What part of the target does the binder cover? It covers a mostly helical surface, lined largely with alanine, methionine, leucine and valine side chains, with a few acidic residues and a lysine among them and loops at its margins. The target is a hemerythrin-like domain-containing protein from Archangiaceae, and the binder is a nanobody. Every structure and every outcome described here comes from computation, not from measurement.

The target's sequence: MSTPSTPPRYDFYSPIHKGLRRTMSRLLERMGSANFADAAQSSAILGELRVLLEACSHHIKHENTFIHPTIEERLKGASSKTAQEHEGHRKELAELQHQADALQQAPEQARPALAHTLYLSFSRFVGENLAHMAEEEQELMGKLHAHFSDAELMAMEGKILSTIAPDLMMTFMTMMIPAMNRDERAAVLGGMKQAAPPEAFNAVLQVAARPNLDTADWQDLTRKLGVSA

The starting nanobody's sequence: QVQLVETGGGLVQPGGSLKLSCAASGSLYRPVMVGWYRQAPGKQRELVATMIFYGPSISEDSVKGRFTISRDNAKNTVYLQMNSLKPEDTAVYYCNALAPGDDGKDYWGQGTQVTVSS

Co-folded model of the target and the binder:
């Protein structure tokens, strides 16, 4: 006889963290191989970096505003370490933004040195964030599961979602969907097909999913959703 | 300007069923999350069931298997189907919605009374 297993618990960290991990990792790789003396390559990478930095800033704000205070009501001190790490990350985000601005305005001959400085700063930021996100999912999510029902956890996420403007929501979905597996995509987009306004569902499908999935993944998704490719 | 109006409450015998409705008045953009809460006399308001805009719905353990939240996007209406009602389900039931772009502000209905008694 198998022992009873805990059903999967509601997890609001994993989907966004997979998106951030994928985006950070891919951008770090591209920075390492890019020729920043080339203005077109510089502009493309710095544009993507600014989108990522903005998303990280909002993600930190969401956690500090809606998750940390809520767990502190039931378990004082539970979010202290993560909140302190967020302060360091906010400073790094500001520094990365300043370095990106300086690089974008630099003459061609100065770009390689500035780009190397930015690359090393971003590499450190990525390493620290990968460790931080793993800790949130392994430690803080565990404490949340021990002290909150799944309905309460979903209510916390709902508060966060209610603060997100449409363009930021599209940014997050664009990062998250290609970072999901096929079953996760079908669940999220299938739920949106039923519950969201049709125009919002179609926008996510056409803007966030289609351009960011390879052919096989796109075909799998559209088949499961019952929509035309 | 946005108002949520609950209907469908009433007196019912144990084991009976009721279906609550929550309609939004005004030009409410479809909410990112909707929920039903209840408050029994002398108790704190508690979550009963909730549904998020990408489709998952969850009922609390005390009503799991008996209460189901659903929505009709065309009518901008949220429902709570309550089956196998028990005396301890007696409470005022409130509809809650979170609209996008309101910094997490909740919208609440006035409540509808559900009384389960023989």
């Amino acid at each position: 006889m198998s022992t009873p297993s805990t059903p999967p618990r509601y997890d609001f960290y994993s989907p966004i963290h997979k998106g951030l991990r994928r985006t950070m990792s891919r951008l770090l790789e591209r920075m390492g191989s890019a020729n920043f003396a080339d203005a077109a390559q510089s502009s493309a990478i710095l544009g993507e970096l600014r989108v990522l930095l903005e998303a990280c800033s909002h993600h930190i704000k969401h956690e500090n505003t809606f998750i940390h205070p809520t767990i502190e009501e039931r378990l004082k001190g539970a979010s202290s370490k993560t909140a302190q790490e967020h302060e360091g990350h906010r400073k790094e985000l500001a520094e990365l933004q300043h370095q990106a601005d300086a690089l974008q305005q630099a003459p061609e001959q100065a770009r390689p040195a500035l780009a190397h400085t930015l690359y090393l700063s971003f590499s450190r930021f990525v390493g620290e964030n990968l460790a931080h996100m793993a800790e949130e999912e392994q430690e803080l999510m565990g404490k949340l599961h021990a002290h909150f029902s799944d309905a309460e956890l979903m209510a916390m996420e709902g508060k966060i979602l209610s603060t997100i403007a449409p363009d930021l929501m599209m940014t997050f979905m664009t990062m998250m969907i290609p970072a999901m597996n096929r079953d996760e995509r079908a669940a999220v987009l299938g739920g949106m097909k039923q519950a969201a306004p049709p125009e919002a569902f179609n926008a996510v499908l056409q803007v966030a999913a289609r351009p960011n999935l390879d052919t096989a993944d796109w075909q799998d998704l559209t088949r499961k959703l019952g929509v035309s490719a | 300007q946005v108002q949520l109006v609950e209907t469908g409450g009433g007196l019912v015998q144990p084991g009976g069923s009721l279906k609550l409705s929550c309609a939004a008045s005004g030009s409410l953009y479809r909410p990112v999350m909707v929920g039903w809460y209840r408050q029994a006399p002398g108790k704190q308001r508690e979550l009963v069931a909730t549904m998020i805009f990408y489709g998952p719905s969850i009922s609390e353990d005390s009503v799991k298997g008996r209460f189901t939240i659903s929505r009709d996007n065309a009518k901008n209406t949220v429902y709570l189907q309550m089956n196998s009602l028990k005396p301890e389900d007696t409470a005022v039931y409130y509809c809650n919605a979170l609209a996008p772009g309101d910094d997490g502000k909740d919208y609440w209905g006035q409540g509808t009374q559900v009384t389960v008694s023989s």

How does the starting nanobody sit on that surface in the model? All three of its loops take part. In CDR1, Arg30, Val32 and Met33 lie against the target. In CDR2, Thr50, Ile52, Phe53 and Ile58 meet mostly nonpolar side chains, while Tyr54 hydrogen-bonds to the target's Tyr10 and Glu157. CDR3 relies largely on its backbone, which pairs with the target's Ser162 and Lys159, and its Asp106 forms a salt bridge with that lysine. This is the first baseline.

I'd be very thankful if you could tell me whether the Thr50Ile variant is predicted to lose or gain affinity relative to the baseline. It is predicted to gain affinity, so the edit is carried forward. Position 50, in CDR2, faces the target's Ala151 and Met154. Isoleucine keeps both contacts and adds Ala155. A likely reason is that a greasy side chain suits this nonpolar patch better than threonine, with its hydroxyl.

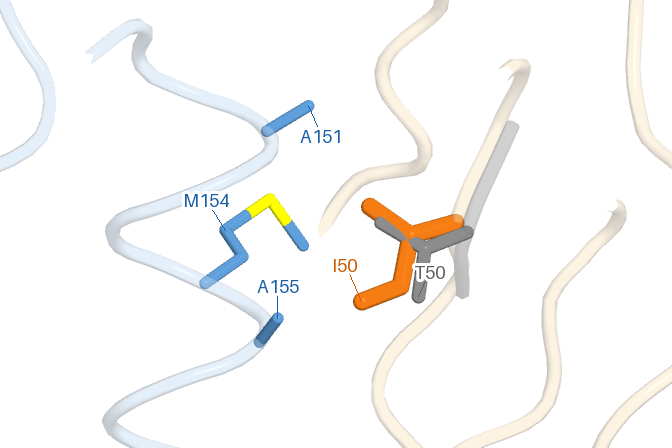
Close-up of Thr50Ile, with the old side chain gray, the new one orange, and the target's Ala151, Met154 and Ala155 blue. Here and below, any dashes link polar atoms that lie close in one sampled model; the discussion ignores those that don't recur across predictions.

If it isn't too much trouble, could you let me know whether Tyr54Val is likely to hurt the interaction with the target? Yes, it is predicted to hurt it badly, and the baseline stays as it is. Tyr54, in CDR2, hydrogen-bonds to the target's Tyr10 and Glu157 and rests against Leu161, Val188 and Met192. Valine makes neither hydrogen bond and only grazes the other three. It is probably too small to fill the space the tyrosine ring occupies.

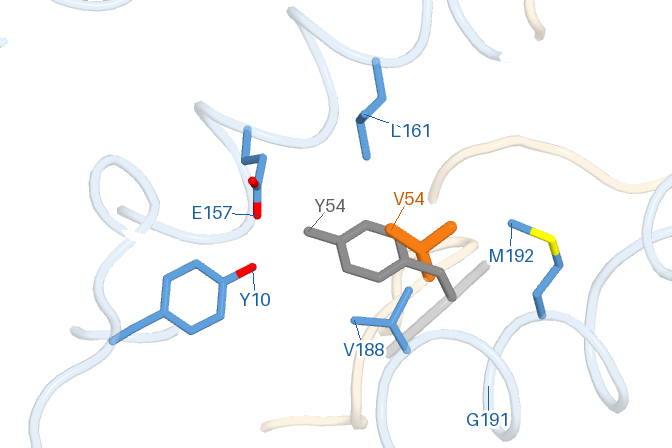
Close-up of Tyr54Val with the target's Tyr10, Glu157, Leu161, Val188, Gly191 and Met192.

Is binding to the target predicted to be preserved in the Tyr54Lys variant? No, it is expected to be reduced, and the baseline is unchanged. Lysine swaps the tyrosine's hydrogen bonds for a salt bridge with the target's Glu157 and still touches Leu161, but it loses Tyr10, Val188 and Met192. The new charge pairing apparently doesn't make up for the missing aromatic ring on a largely nonpolar surface.

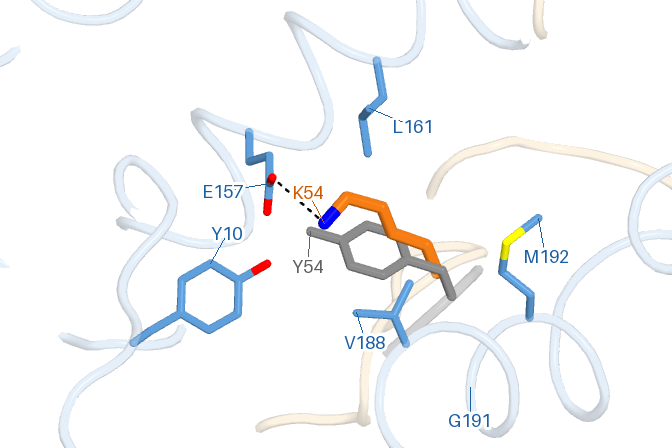
Close-up of Tyr54Lys with the target's Tyr10, Glu157, Leu161, Val188, Gly191 and Met192.

Does the Ile52Leu variant lose affinity for the target? No, affinity is predicted to be about the same, and the baseline keeps its isoleucine. Both side chains in this CDR2 position lean on the target's Met154, and they are alike in size and greasiness. Some CDR3 contacts with Gly158, Lys159 and Ser162 drop out of the model. The same ones vanish with both edits at position 54, so their loss alone doesn't seem to decide an outcome.

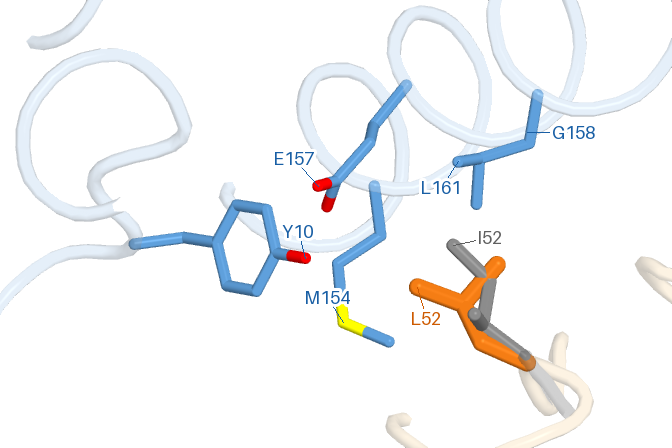
Close-up of Ile52Leu with the target's Tyr10, Met154, Glu157, Gly158 and Leu161.

I'd be very thankful if you could tell me whether the Ile58Val variant is predicted to lose or gain affinity relative to the baseline. Neither: the prediction is roughly level, and the edit is not adopted. Residue 58, near the end of CDR2, touches the target's Asp150, Ala151 and Met154 before and after the edit. Valine is slightly smaller but just as nonpolar, which probably explains why so little changes.

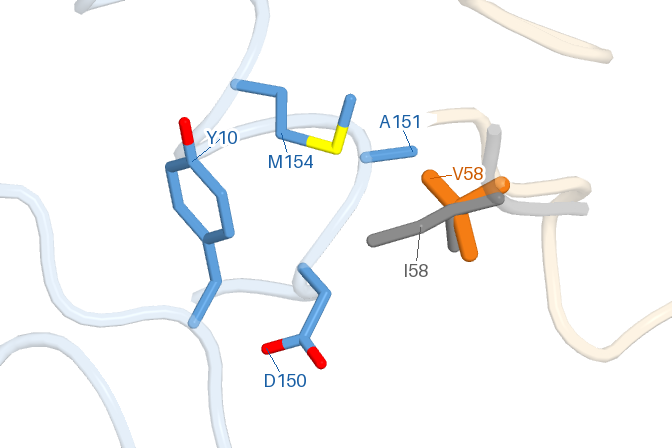
Close-up of Ile58Val with the target's Tyr10, Asp150, Ala151 and Met154.

If it isn't too much trouble, could you let me know whether Phe53Trp/Tyr54Phe is likely to hurt the interaction with the target? No, it is predicted to help, and both edits join the baseline. Trp53 keeps Met192, gives up Leu161, and reaches the target's Ala195, Ala196 and Pro197; its backbone also pairs with that of Met192. Phe54 loses the hydrogen bonds to Tyr10 and Glu157, but keeps its nonpolar neighbors and adds Met169 and Met173. Nearby, Arg30 now hydrogen-bonds to the backbone of Ala196. More aromatic surface against nonpolar residues may be the reason, though the two edits can't be told apart here.

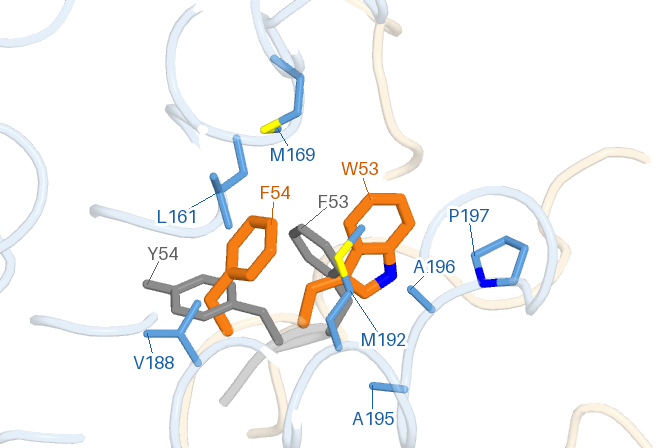
Close-up of Phe53Trp/Tyr54Phe with the target's Leu161, Met169, Val188, Met192, Ala195, Ala196 and Pro197.

Is binding to the target predicted to be preserved in the Ile50Thr variant? No, it is expected to be reduced, so isoleucine stays in the baseline. This step undoes the first edit in a changed setting. Threonine still meets the target's Ala151 and Met154 but gives up Ala155. The preference for a nonpolar side chain at position 50 therefore appears both before and after the neighboring aromatic residues change.

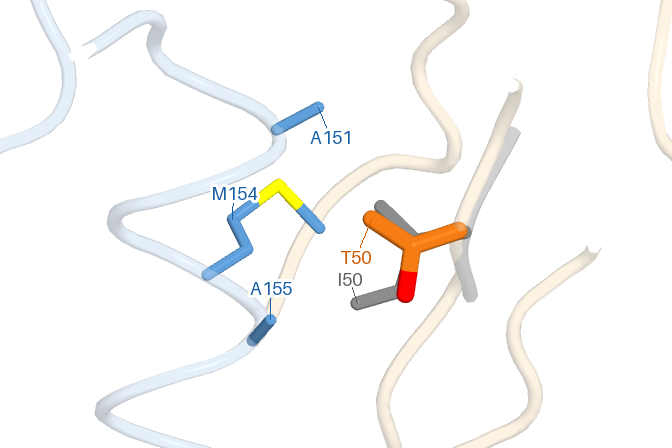
Close-up of Ile50Thr with the target's Ala151, Met154 and Ala155.

Does the Gly55Arg/Ala99Arg variant lose affinity for the target? No, it is predicted to gain affinity, and both edits are carried forward. Gly55, in CDR2, has no steady contact with the target. Arg55 forms a salt bridge with Glu157, hydrogen-bonds to Tyr10 and to the backbone of Asp11, and lies against Met154. In CDR3, Arg99 only brushes Ser162, much as Ala99 does. The contacts point to Arg55, whose positive charge suits the acidic glutamate, but the step doesn't separate the two edits.

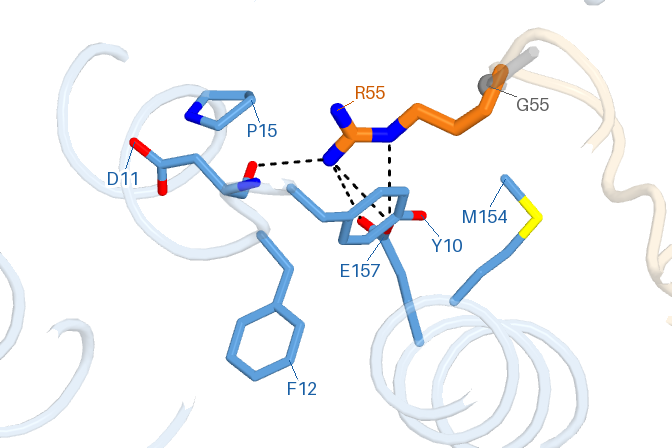
Close-up of Gly55Arg with the target's Tyr10, Asp11, Phe12, Pro15, Met154 and Glu157.

I'd be very thankful if you could tell me whether the Val32Trp variant is predicted to lose or gain affinity relative to the baseline. It is predicted to lose affinity, and valine remains. Trp32, in CDR1, keeps the target's Leu161 and Ser162 and even adds a hydrogen bond to the backbone of Gly158. Meanwhile the binder's Ile52 loses Glu157, and Phe54 loses Met169 and Met173. Tryptophan's bulk may disturb these CDR2 neighbors at a greater cost than its own gains repay.

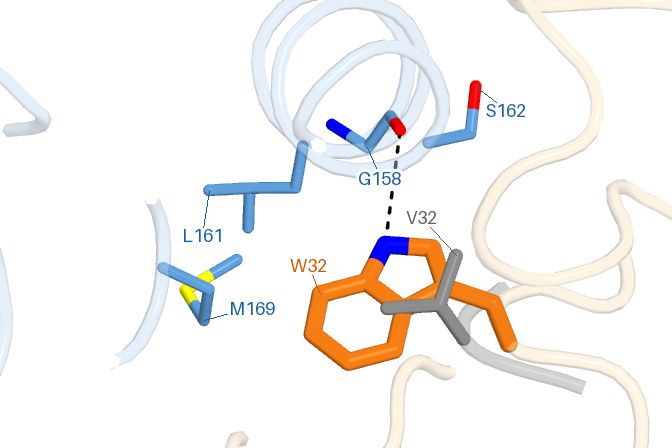
Close-up of Val32Trp with the target's Gly158, Leu161, Ser162 and Met169.

If it isn't too much trouble, could you let me know whether Asp102His/Gly104Leu is likely to hurt the interaction with the target? No, the interaction is predicted to stay about the same, and the baseline doesn't change. Both edits lie in CDR3. His102 keeps the backbone pairing with the target's Ser162. Leu104 loses its backbone hydrogen bonds to Lys159 and Ser162 but gains side-chain contact with Phe66, Lys159 and Thr163. The binder's Asp106 also loses its salt bridge with Lys159. Gains and losses may roughly cancel.

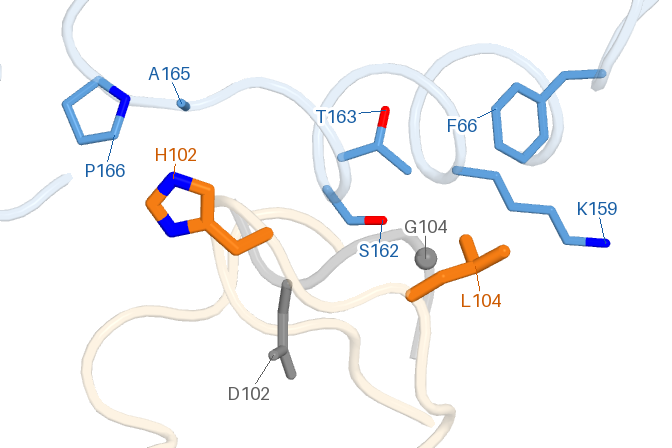
Close-up of Asp102His/Gly104Leu with the target's Phe66, Lys159, Ser162, Thr163, Ala165 and Pro166.

Is binding to the target predicted to be preserved in the Ile50Gly/Leu98Pro variant? No, it is expected to be reduced, and neither edit is kept. Gly50 has no side chain to cover the target's Ala151 and Ala155, and merely grazes Met154. Pro98, in CDR3, holds on to Lys159 and Ser162 and adds Gly158. The loss of nonpolar surface at position 50 fits the result, as it does for threonine there, but the proline's share is unknown.

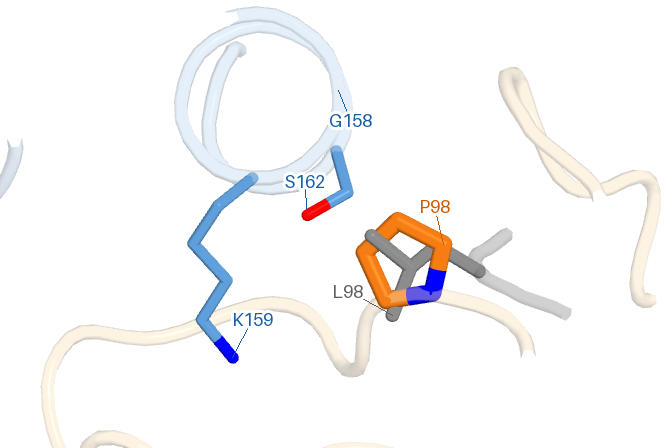
Close-up of Leu98Pro with the target's Gly158, Lys159 and Ser162.

Does the Arg55Leu/Gly101Ser variant lose affinity for the target? Yes, affinity is predicted to be lost, and the baseline keeps Arg55 and Gly101. Leu55 still touches the target's Tyr10 and Met154, but it can't form the salt bridge with Glu157 or the hydrogen bonds to Tyr10 and Asp11. Ser101, in CDR3, still bonds to Ser162 and Ile164. Losing the arginine's charge is the likelier cause, though the paired edit leaves some doubt.

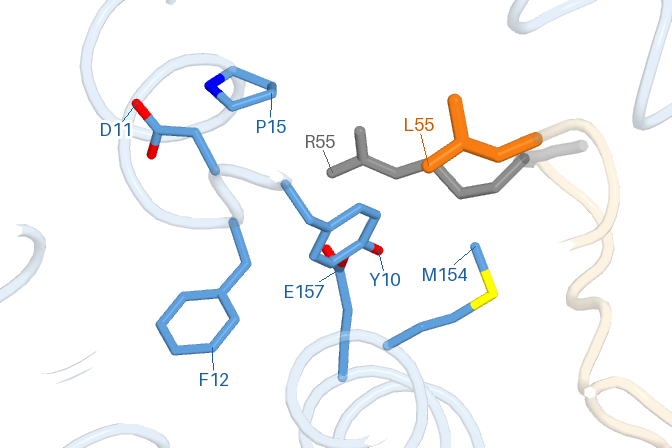
Close-up of Arg55Leu with the target's Tyr10, Asp11, Phe12, Pro15, Met154 and Glu157.

I'd be very thankful if you could tell me whether the Ile58Tyr variant is predicted to lose or gain affinity relative to the baseline. It is predicted to lose affinity, so isoleucine stays. Tyr58 keeps the target's Asp150, Ala151 and Met154 but loses Tyr10, which Ile58 touches in this baseline. Elsewhere, Trp53 loses its backbone pairing with Met192, and Arg55 loses Met154. The larger ring may fit poorly where isoleucine sits comfortably.

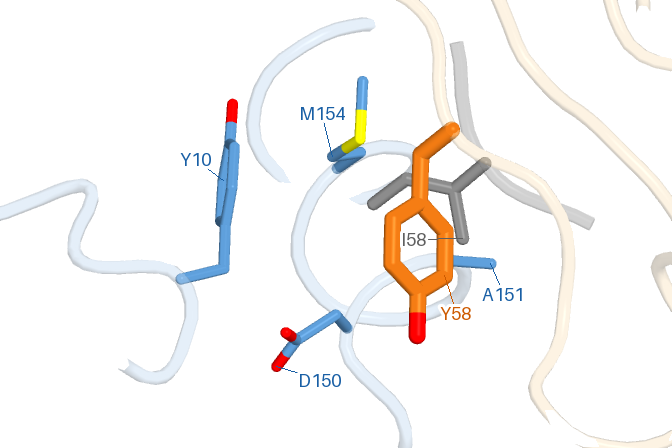
Close-up of Ile58Tyr with the target's Tyr10, Asp150, Ala151 and Met154.

If it isn't too much trouble, could you let me know whether Leu98Met/Asp102Thr is likely to hurt the interaction with the target? No, the interaction is predicted to stay about the same, and the edits are not adopted. Met98 keeps the target's Lys159 and Ser162, as a nonpolar side chain of similar size might. Thr102 keeps the backbone pairing with Ser162. The Asp106 salt bridge with Lys159 disappears again, once more without a clear predicted penalty.

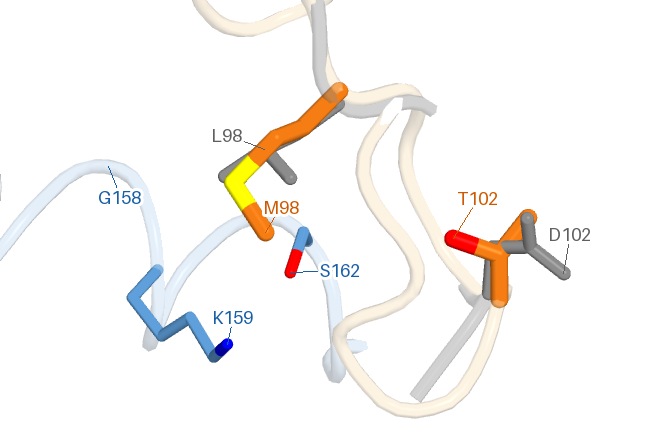
Close-up of Leu98Met/Asp102Thr with the target's Gly158, Lys159 and Ser162.

Is binding to the target predicted to be preserved in the Arg30Leu/Phe54Ala variant? No, it is expected to be reduced, and the baseline stands. Leu30, in CDR1, keeps only the target's Pro197, losing Ala196, Pro198 and the hydrogen bond to the backbone of Ala196. Ala54 keeps only Val188, out of five nonpolar neighbors. The small alanine probably leaves much of that surface uncovered, but the losses at position 30 may matter too.

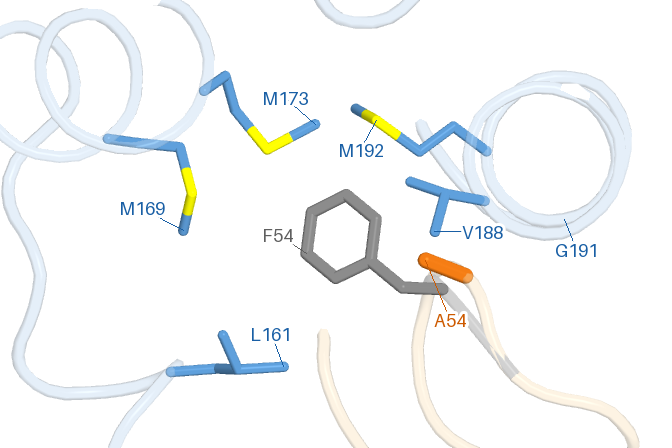
Close-up of Phe54Ala with the target's Leu161, Met169, Met173, Val188, Gly191 and Met192.

Does the Val32Thr/Met51Val variant lose affinity for the target? No, affinity is predicted to be about the same, and neither edit is carried forward. Thr32 loses the target's Leu161 and only skims Ser162. At position 51, in CDR2, methionine and valine alike make slight contact with Met154. With so little at stake at either position, a level result is unsurprising.

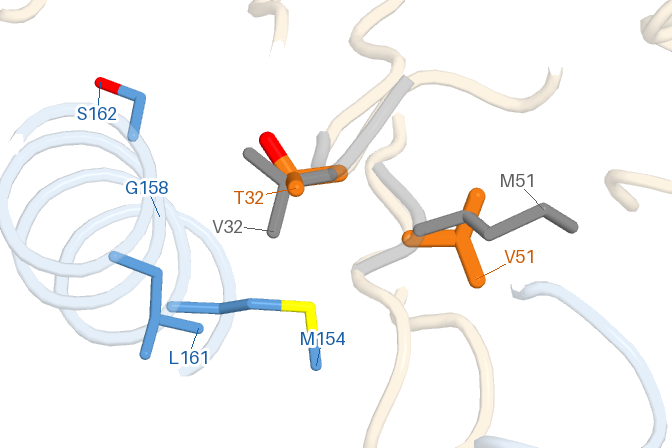
Close-up of Val32Thr/Met51Val with the target's Met154, Gly158, Leu161 and Ser162.

Which design is the overall best? It is the baseline carrying Thr50Ile, Phe53Trp, Tyr54Phe, Gly55Arg and Ala99Arg, and it is predicted to bind far better than the starting nanobody. Whether it really binds is unknown.

The best design's sequence: QVQLVETGGGLVQPGGSLKLSCAASGSLYRPVMVGWYRQAPGKQRELVAIMIWFRPSISEDSVKGRFTISRDNAKNTVYLQMNSLKPEDTAVYYCNALRPGDDGKDYWGQGTQVTVSS

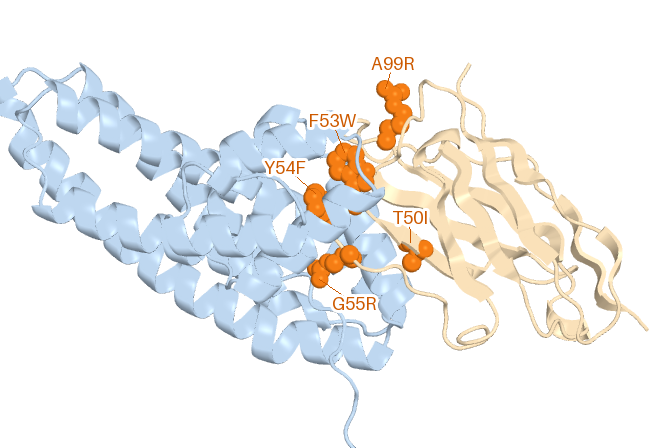
The whole final complex, with the target pale blue, the binder pale orange, and the side chains that differ from the start shown as orange spheres.

What does this target want from a binder? The predictions favor a CDR2 that is mostly greasy, with one well-placed positive charge. Position 50 favors isoleucine over threonine against Ala151, Met154 and Ala155. Position 54 favors a large aromatic side chain beside Leu161, Val188 and Met192; valine and lysine both do worse, and alanine does too, though alongside another edit. Tryptophan at 53 looks helpful, but it is tested only together with Phe54. Arginine at 55 seems to suit Glu157 and Tyr10, again with the doubt that comes from paired edits.

Where is there freedom, and what is best avoided? Position 52 accepts isoleucine or leucine, and position 58 accepts isoleucine or valine but not the larger tyrosine. Position 32 does poorly with tryptophan, while threonine looks tolerable there. In CDR3, the paired edits at 98 and 102, and at 102 and 104, change little as long as the backbone pairing with Ser162 remains. The predictions advise against shrinking or charging position 54, putting polar or missing side chains at 50, and crowding 32 or 58 with large rings.